Mutations in an antibody Fv modelled against a family 2 glycosyltransferase

The target is a family 2 glycosyltransferase from Bacillota, possibly a single domain of it.

Target sequence: MITSIVVLTYNELDKTKQCIDSLYKHTKRDDYELIIVDNGSSDGTKAYIQSLSDVIFIDNEKNQGFAKGCNQGLNVATGADVLFLNNDTVLTPNWLEPLRKALHETDQVAW

Starting Fv sequence: VH: EVQLQQSGAELVKPGASVKLSCTASGFTIRNSFIHWVKQRPEQGLEWIGRINARNGGTRYDPKFQGKATITADTSSNSAYLQVSSLTSEDTAVYYCARNDFKSPALDYWGQGTSVTVSS VL: DIQMTQTTSSLSASLGDRVTISCRASQDVDRFVNWYQQKPDGTVKLLIYYSSSLASGVPSRFSGSGSGTDYSLTISNLEQEDVATYFCQQYYSVPVTFGGGTKLEIK

Co-folded model of the target and the binder:
Amino acid sequence: MITSIVVLTYNELDKTKQCIDSLYKHTKRDDYELIIVDNGSSDGTKAYIQSLSDVIFIDNEKNQGFAKGCNQGLNVATGADVLFLNNDTVLTPNWLEPLRKALHETDQVAW
Amino acid sequence: EVQLQQSGAELVKPGASVKLSCTASGFTIRNSFIHWVKQRPEQGLEWIGRINARNGGTRYDPKFQGKATITADTSSNSAYLQVSSLTSEDTAVYYCARNDFKSPALDYWGQGTSVTVSS
Amino acid sequence: DIQMTQTTSSLSASLGDRVTISCRASQDVDRFVNWYQQKPDGTVKLLIYYSSSLASGVPSRFSGSGSGTDYSLTISNLEQEDVATYFCQQYYSVPVTFGGGTKLEIK
């Protein structure tokens, strides 16, 4: 099962690096696809994202807003679930499994 | 140079299936979506779907769900389209096209594969 | 589904002319529109992405514009090699959809 992880970015390169590094460190790469929506960064964030392997990059020329950025990520997502991360998130070991389980249990009780 | 080479023309009978291939050179497909597009004679372009070649995840136009199956094989650097239960409506040219993970568009297209369904 | 409409299916113009091809989306697609050229031999090339950005290797006589629901492709100083069918495409939402095409001929 693949989870689509959508990270929205707008400047704050150091926070973005920290977020992505923690994601790579604490998440099995085969369990997710990484979609990064950059909303018009001017601080080297775009160049950093371009340097990453195996990421889907949505490169906006200007800030389109949070909602439009999320919709762009959803449009390209191919995973069974979609999770949105803020670029200032620092992930911890085994962070993904509890979230997947909670989402699955919600779907099971849907009528 | 980036190229997508598609398999040759097909003449097939109604009710059969056909599997078309699209082989990449000049890039690895594992960092791309590969799209498939149908064009019936003297008609426009119709999106069938796409595959994330890295993980095998697919999205289809609902009109082609169950009719078309898109697969990829990164070891052969190829994507495939299977069209089942062929009818005269399936007579078309089928294109594959690259959507690199870091581009918003179909920047390279294969030459197209002509499929003719005749009794 | 988002419908992309090119009301002009065929267009005839002279060498050196400026030609504008229109495309209308059934809802706001926020400039998520690409343009493609299909030559008579079936060869397809990307011309414009994100409404107005010129793709690599495309002559500057091609330009794109538009926002909301209304988009256009302009070819200035028309050349013989521009004989083709032109398609707009939205990528705002799945399914991806194309316009019906506008066939450009030189008279």

All structures and binding changes described here are computed predictions for each variant, not measurements.

1. With H:N31S, predicted binding to the target rises. (H: and L: mark the binder's heavy and light chains, target residues have no prefix, and each chain is numbered sequentially.) This CDR-H1 position only grazes D54, as either asparagine or serine. Elsewhere, H:N52 gains packing against T78, so the smaller side chain may help indirectly by letting the neighbouring loop settle. The mutation is carried forward.

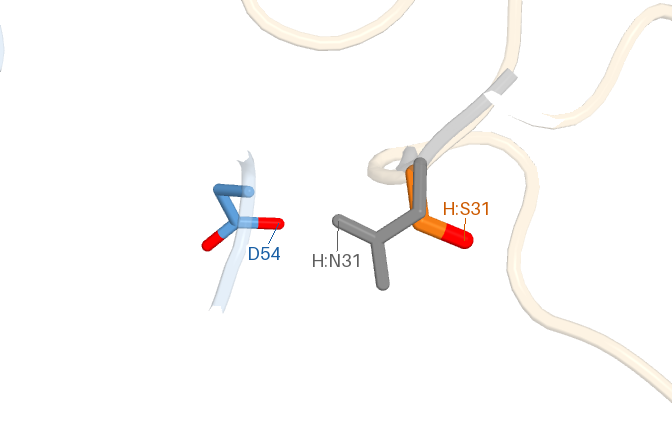
H:N31S beside target D54, with the old side chain in gray, the new one in orange and the target residue in blue. In every panel, a dashed line is a polar contact in that particular model; the text follows the consensus of the predictions, so the two can differ.

2. The predicted effect of H:F101K on binding is strongly unfavorable. In CDR-H3, the phenylalanine lies against D54, V55 and I56 while its backbone hydrogen-bonds to that of F57. The lysine variant cannot be placed reliably on the target, so its contacts are unknown. A flexible, charged side chain is plausibly a poor substitute for a ring on this partly hydrophobic surface. H:F101 is retained.

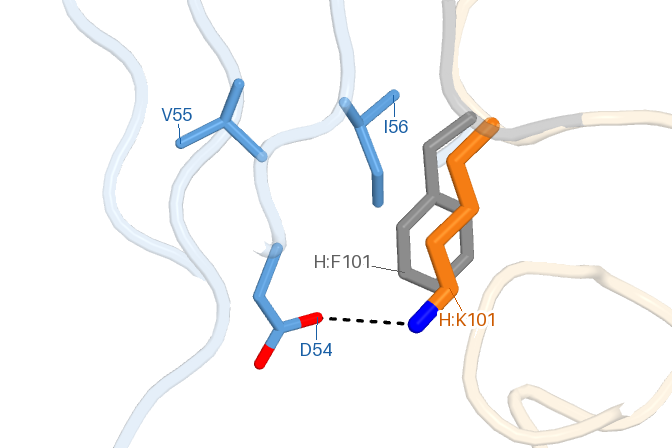
H:F101K with target residues D54, V55 and I56.

3. Compared with the best design so far, H:F33V is predicted to reduce affinity sharply. The CDR-H1 phenylalanine rests on I56, whereas the valine variant has no dependable binding geometry. Valine is also hydrophobic, which suggests that the site needs the reach or flat face of the ring as well. The mutation is dropped.

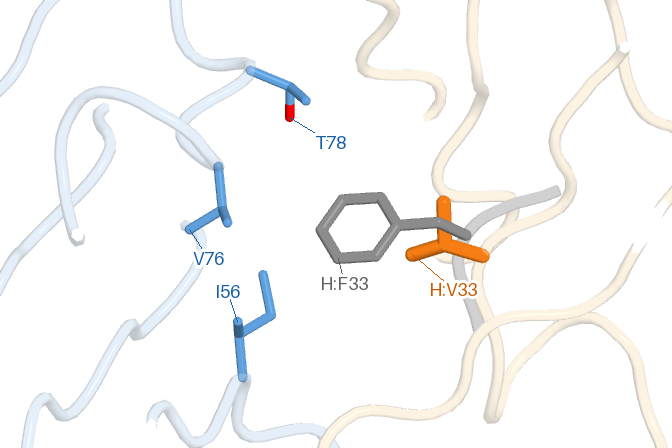
H:F33V laid onto the earlier design's pose, with target residues I56, V76 and T78.

4. Versus the best design so far, the L:D30A variant is expected to be much the weaker binder. The CDR-L1 aspartate forms a salt bridge with K68, which the methyl group of alanine cannot supply. Losing that charge pair is a likely cause, although the variant's placement is too uncertain to show what else changes. L:D30 stays.

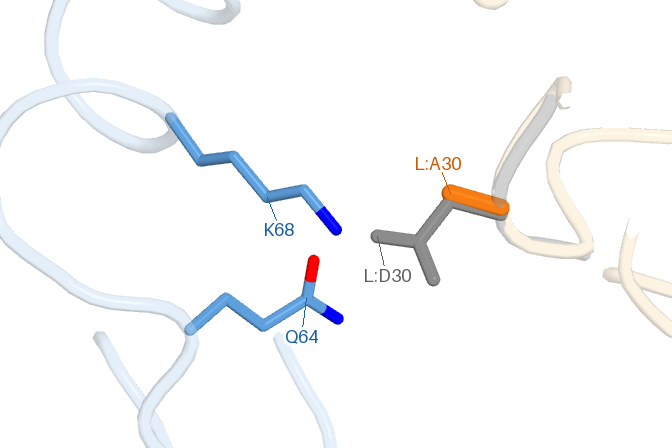
L:D30A laid onto the earlier design's pose, with target residues Q64 and K68.

5. The L:Y50S variant is modelled as a stronger binder than the best design so far. The CDR-L2 tyrosine packs against E61, while serine makes no persistent contact with the target. A lost contact does not itself explain the gain, though a bulky ring beside a carboxylate may cost more in crowding or desolvation than it returns. The best design so far becomes H:N31S+L:Y50S.

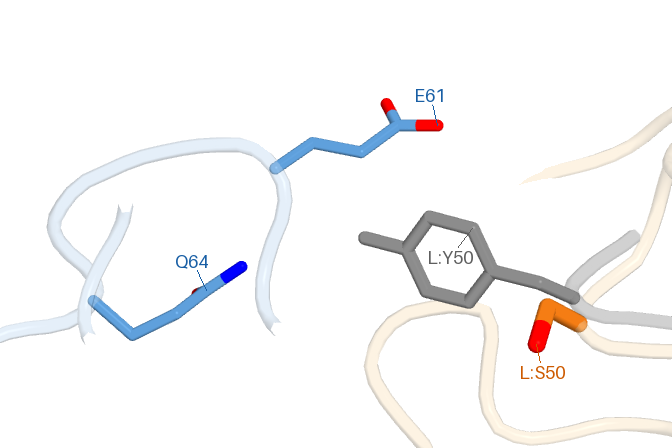
L:Y50S with target residues E61 and Q64.

6. The H:P104L change is predicted to be neutral for binding. The CDR-H3 proline has no lasting contact with the target, and leucine reaches I58. This pairing of aliphatic side chains is chemically reasonable but brings no evident net benefit, and the proline is kept.

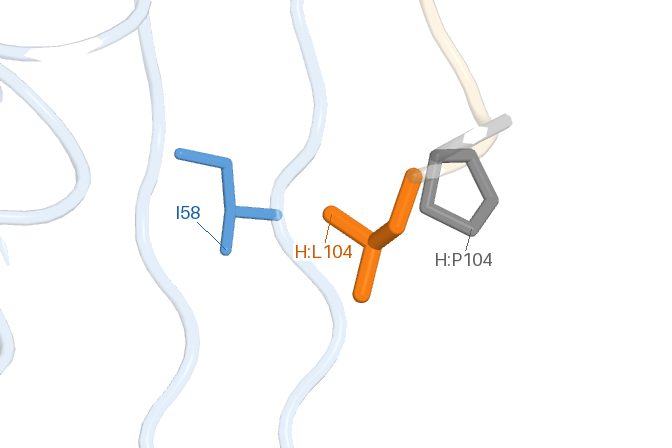
H:P104L with target residue I58.

7. Given H:F101K, now in the background containing L:Y50S, predicted binding drops. Lysine keeps the packing on I56 and the backbone hydrogen bond with F57, and forms a salt bridge with D54, but the V55 contact disappears. H:R59 also gains a hydrogen bond to the N75 backbone. The new polar interactions apparently fail to make up for the ring's broader packing, and H:F101 again stays.

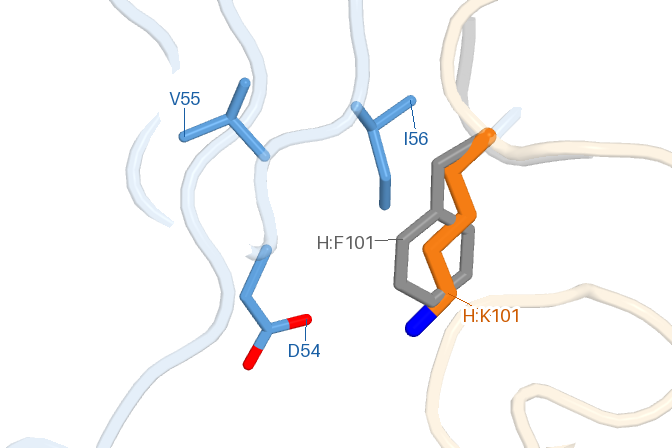
H:F101K alongside target residues D54, V55 and I56.

8. The computed effect of L:R31Q on binding is essentially null. The CDR-L1 arginine sits near K62, another positive charge, whereas glutamine is uncharged and does not consistently touch the target. Any repulsion relieved is probably small, as is common between flexible side chains screened by water. The mutation is not adopted.

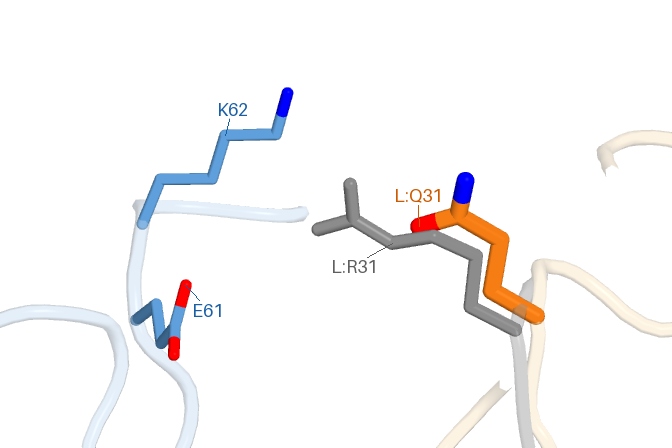
L:R31Q with target residues E61 and K62.

9. H:N55I, compared with the best design so far, is predicted to enhance affinity. The CDR-H2 asparagine packs against I2 and hydrogen-bonds to E33, while isoleucine packs against both. Elsewhere, H:R59 gains a hydrogen bond to the N75 backbone, and H:R54 loses its packing on R29 and its salt bridge with D54. A better fit of the branched side chain against I2 may outweigh these losses, although the shifts around it could also contribute. The mutation joins H:N31S+L:Y50S.

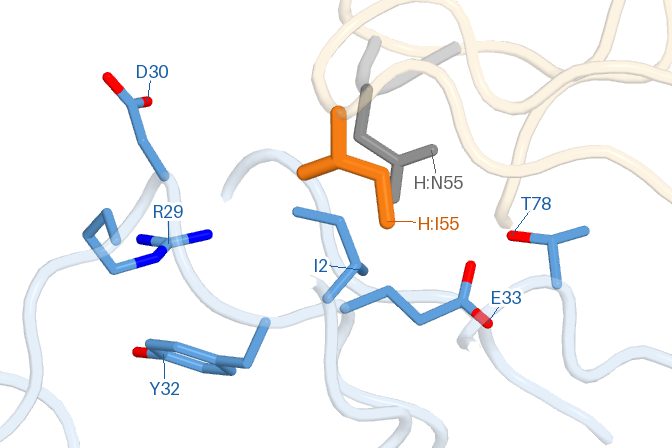
H:N55I with target residues I2, R29, D30, Y32, E33 and T78.

10. Versus the best design so far, the H:F33I variant is predicted to be the weaker binder. Phenylalanine now spans I56 and T78, whereas isoleucine only brushes I56. Hydrogen bonds to N75 from H:R59 and from the backbones of L:Y91 and L:V94 are also lost. As with valine, an aliphatic side chain seems unable to fill the ring's place, and the mutation is discarded.

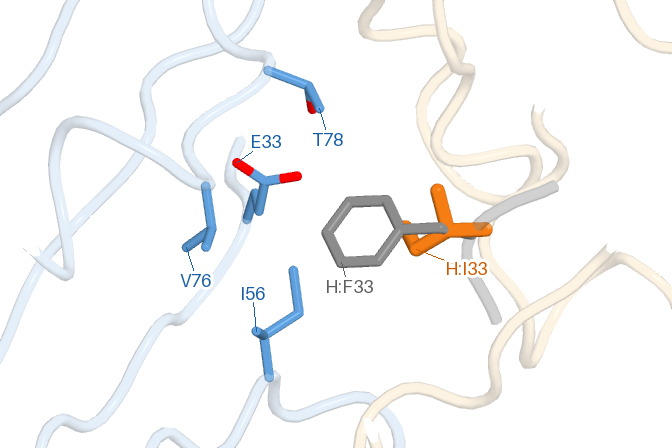
H:F33I with target residues E33, I56, V76 and T78.

11. The L:S51A variant is about level with the best design so far in modelled binding. Neither serine nor alanine engages the target steadily from this CDR-L2 position, so the hydroxyl appears to matter little to the interface. Serine remains.

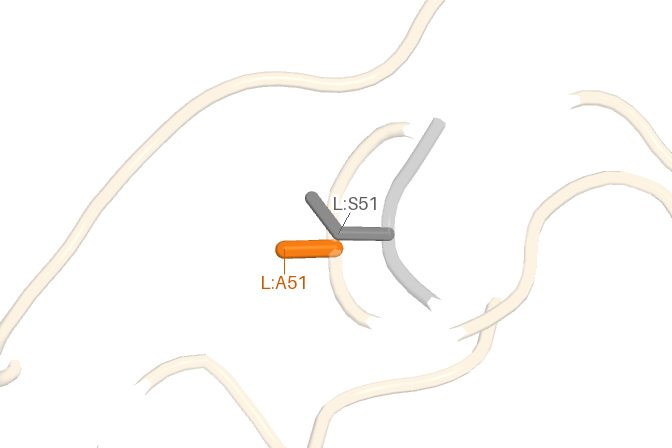
L:S51A, with no target residue close enough to be drawn.

12. The L:V33L change is computed to be neutral for binding. This CDR-L1 residue has no sustained contact with the target before or after, and the slightly larger hydrophobic side chain seems to be accommodated. Valine is kept.

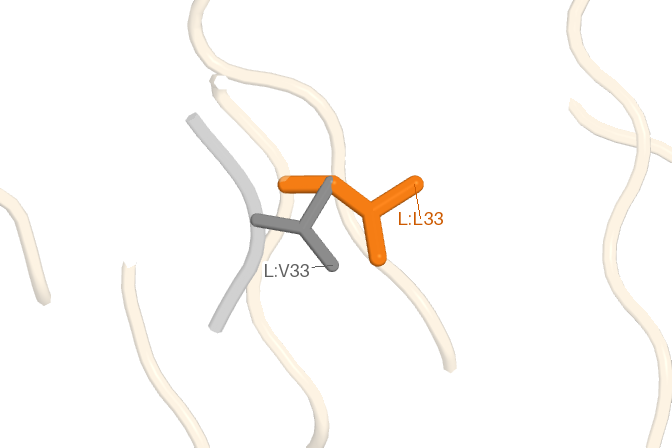
L:V33L, with no target residue near enough to appear.

13. With H:P104L, this time in the design carrying H:N55I, predicted binding stays level. Neither proline nor leucine holds a target contact here, so the I58 packing of variant 6 does not recur. H:R59 gains packing on T78 and H:K102 on V55, without apparent benefit. The mutation is again left out.

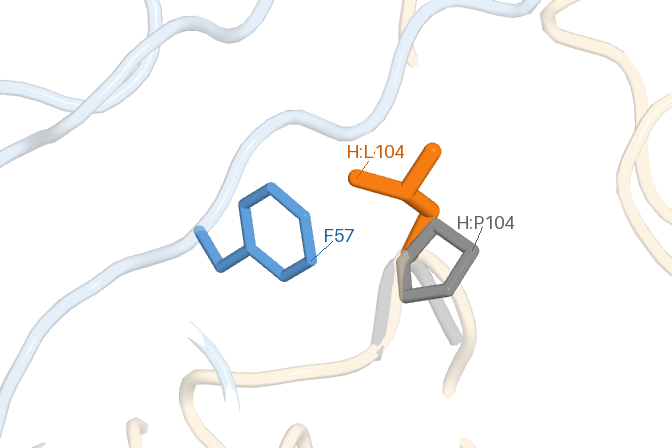
H:P104L with target residue F57.

14. The modelled effect of H:N52T on binding is strongly unfavorable. The CDR-H2 asparagine hydrogen-bonds to E33. Threonine bonds to T78 instead, and H:R50 gains a hydrogen bond to the V76 backbone. The particular partner seems to matter: the asparagine amide can donate to the charged E33 carboxylate, which the shorter threonine may be unable to reach. H:N52 is retained.

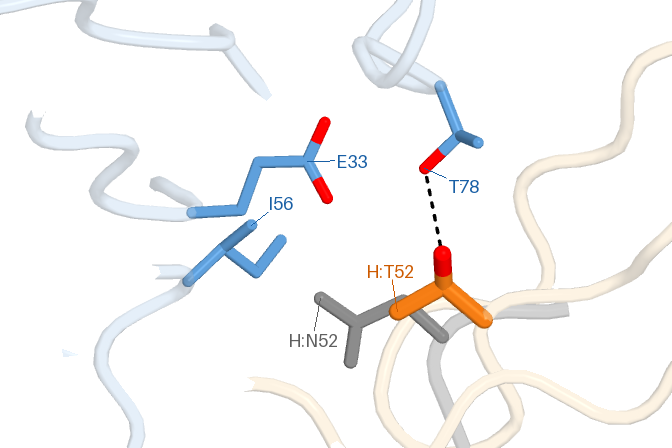
H:N52T with target residues E33, I56 and T78.

15. Relative to the best design so far, H:F33N is predicted to reduce affinity greatly. The small, polar asparagine gives up the ring's packing on I56 and T78 and finds no stable contact of its own. The backbones of L:Y91 and L:V94 lose their hydrogen bonds to N75, while H:R50 gains one to the V76 backbone and H:R59 packs against T78. Loss of the large nonpolar surface is the likeliest cause, and H:F33 stays.

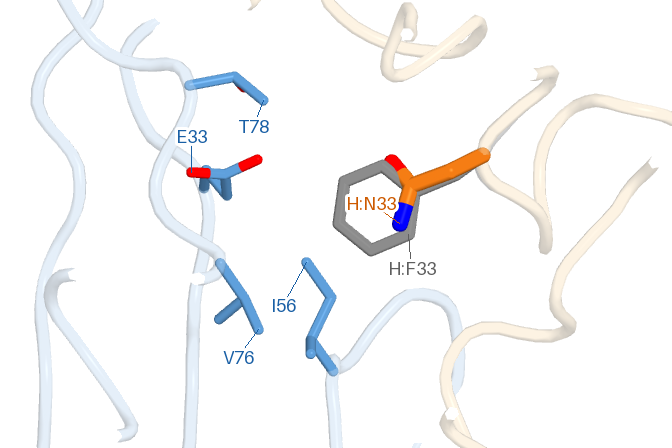
H:F33N with target residues E33, I56, V76 and T78.

16. Against the best design so far, the H:G57Y variant is expected to be by far the weaker binder. The CDR-H2 glycine only skims T78. Tyrosine packs against I2, T78 and G79 and hydrogen-bonds to the I2 backbone, so the contacts alone do not explain the result. The loop may need the backbone freedom of glycine, or the ring may crowd the interface. Glycine is kept.

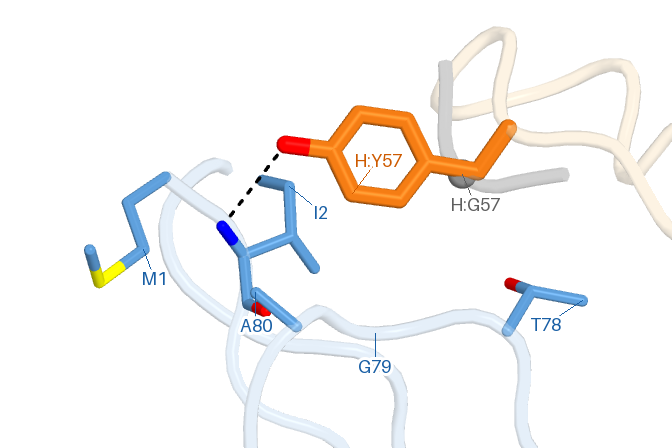
H:G57Y with target residues M1, I2, T78, G79 and A80.

17. The L:S93G variant is much the same as the best design so far in predicted binding. Both residues make only glancing contact with N75 from CDR-L3. The backbone hydrogen bonds from L:Y91 and L:V94 to N75 disappear at no evident cost, suggesting that their loss does not by itself account for variants 10 and 15. The mutation is not carried forward.

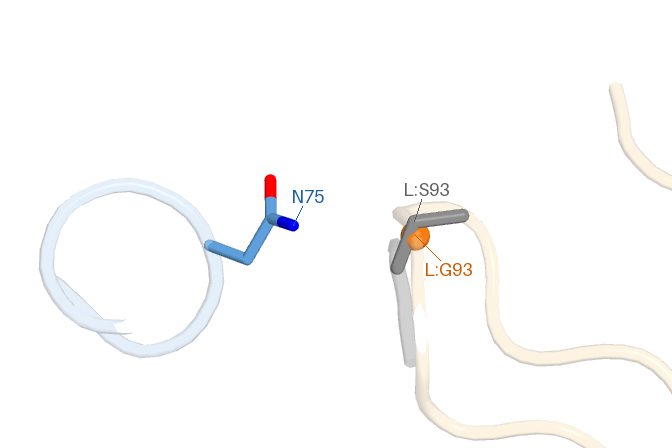
L:S93G with target residue N75.

18. The H:I55T change is predicted to be neutral for binding. Threonine preserves the packing on I2 but loses isoleucine's contact with E33. Both residues are β-branched, unlike the original asparagine, so shape against I2 may matter more here than a wholly nonpolar side chain. Isoleucine remains.

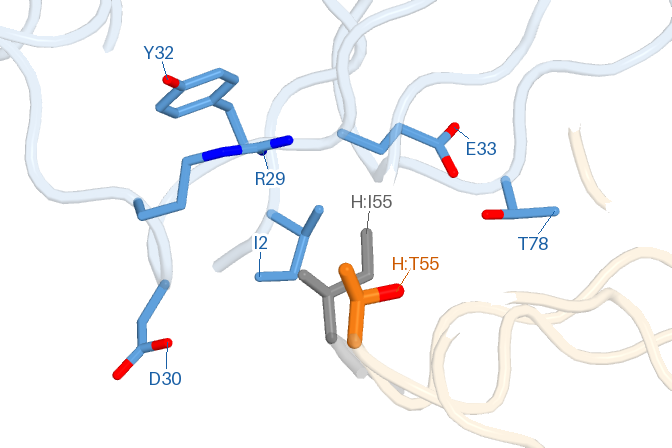
H:I55T with target residues I2, R29, D30, Y32, E33 and T78.

The best design overall is H:N31S+H:N55I+L:Y50S. It is predicted to bind far better than the starting Fv, and its interface is modelled with moderate confidence.

Final Fv sequence: VH: EVQLQQSGAELVKPGASVKLSCTASGFTIRSSFIHWVKQRPEQGLEWIGRINARIGGTRYDPKFQGKATITADTSSNSAYLQVSSLTSEDTAVYYCARNDFKSPALDYWGQGTSVTVSS VL: DIQMTQTTSSLSASLGDRVTISCRASQDVDRFVNWYQQKPDGTVKLLIYSSSSLASGVPSRFSGSGSGTDYSLTISNLEQEDVATYFCQQYYSVPVTFGGGTKLEIK

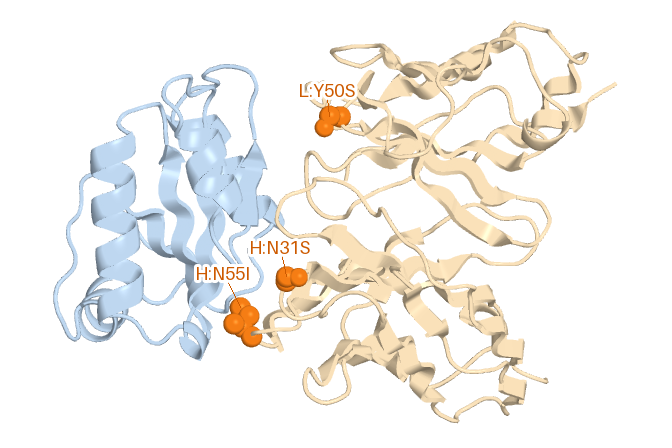
The whole final complex, with the target in pale blue, the binder in pale orange and the side chains that differ from the start as orange spheres.

Against this target, the predictions favor aromatic packing around the I56 strand, with H:F33 on I56 and T78, and H:F101 along D54 to I56, its backbone paired with F57. In CDR-H2 they favor asparagine at H:52 to hydrogen-bond with E33, a β-branched residue at H:55 against I2, and glycine over tyrosine at H:57. Serine is preferred to the larger starting residues at H:31 and L:50, where it makes little or no contact. Aspartate is favored over alanine at L:30, although its early salt bridge with K68 is not among the final design's main contacts.

The rest of the modelled interface relies largely on the target's backbone, which accepts hydrogen bonds from H:R50 at N75, H:R54 at R29 and Y32, H:R59 at L74, N75 and A77, and H:K102 at Q50 and L52. In the light chain, L:F32 rests on Q72, and the backbones of L:Y91 and L:V94 bond to N75. None of these binder positions is mutated here, so their side-chain preferences are untested.

The predictions argue against smaller aliphatic or polar residues at H:33, lysine at H:101 even when it gains a salt bridge, threonine at H:52 and a bulky ring at H:57. They are indifferent to the substitutions tried at H:104, L:31, L:33, L:51 and L:93. Overall, they favor preserving the heavy-chain rings and the H:N52 bond to E33 over simply adding contacts.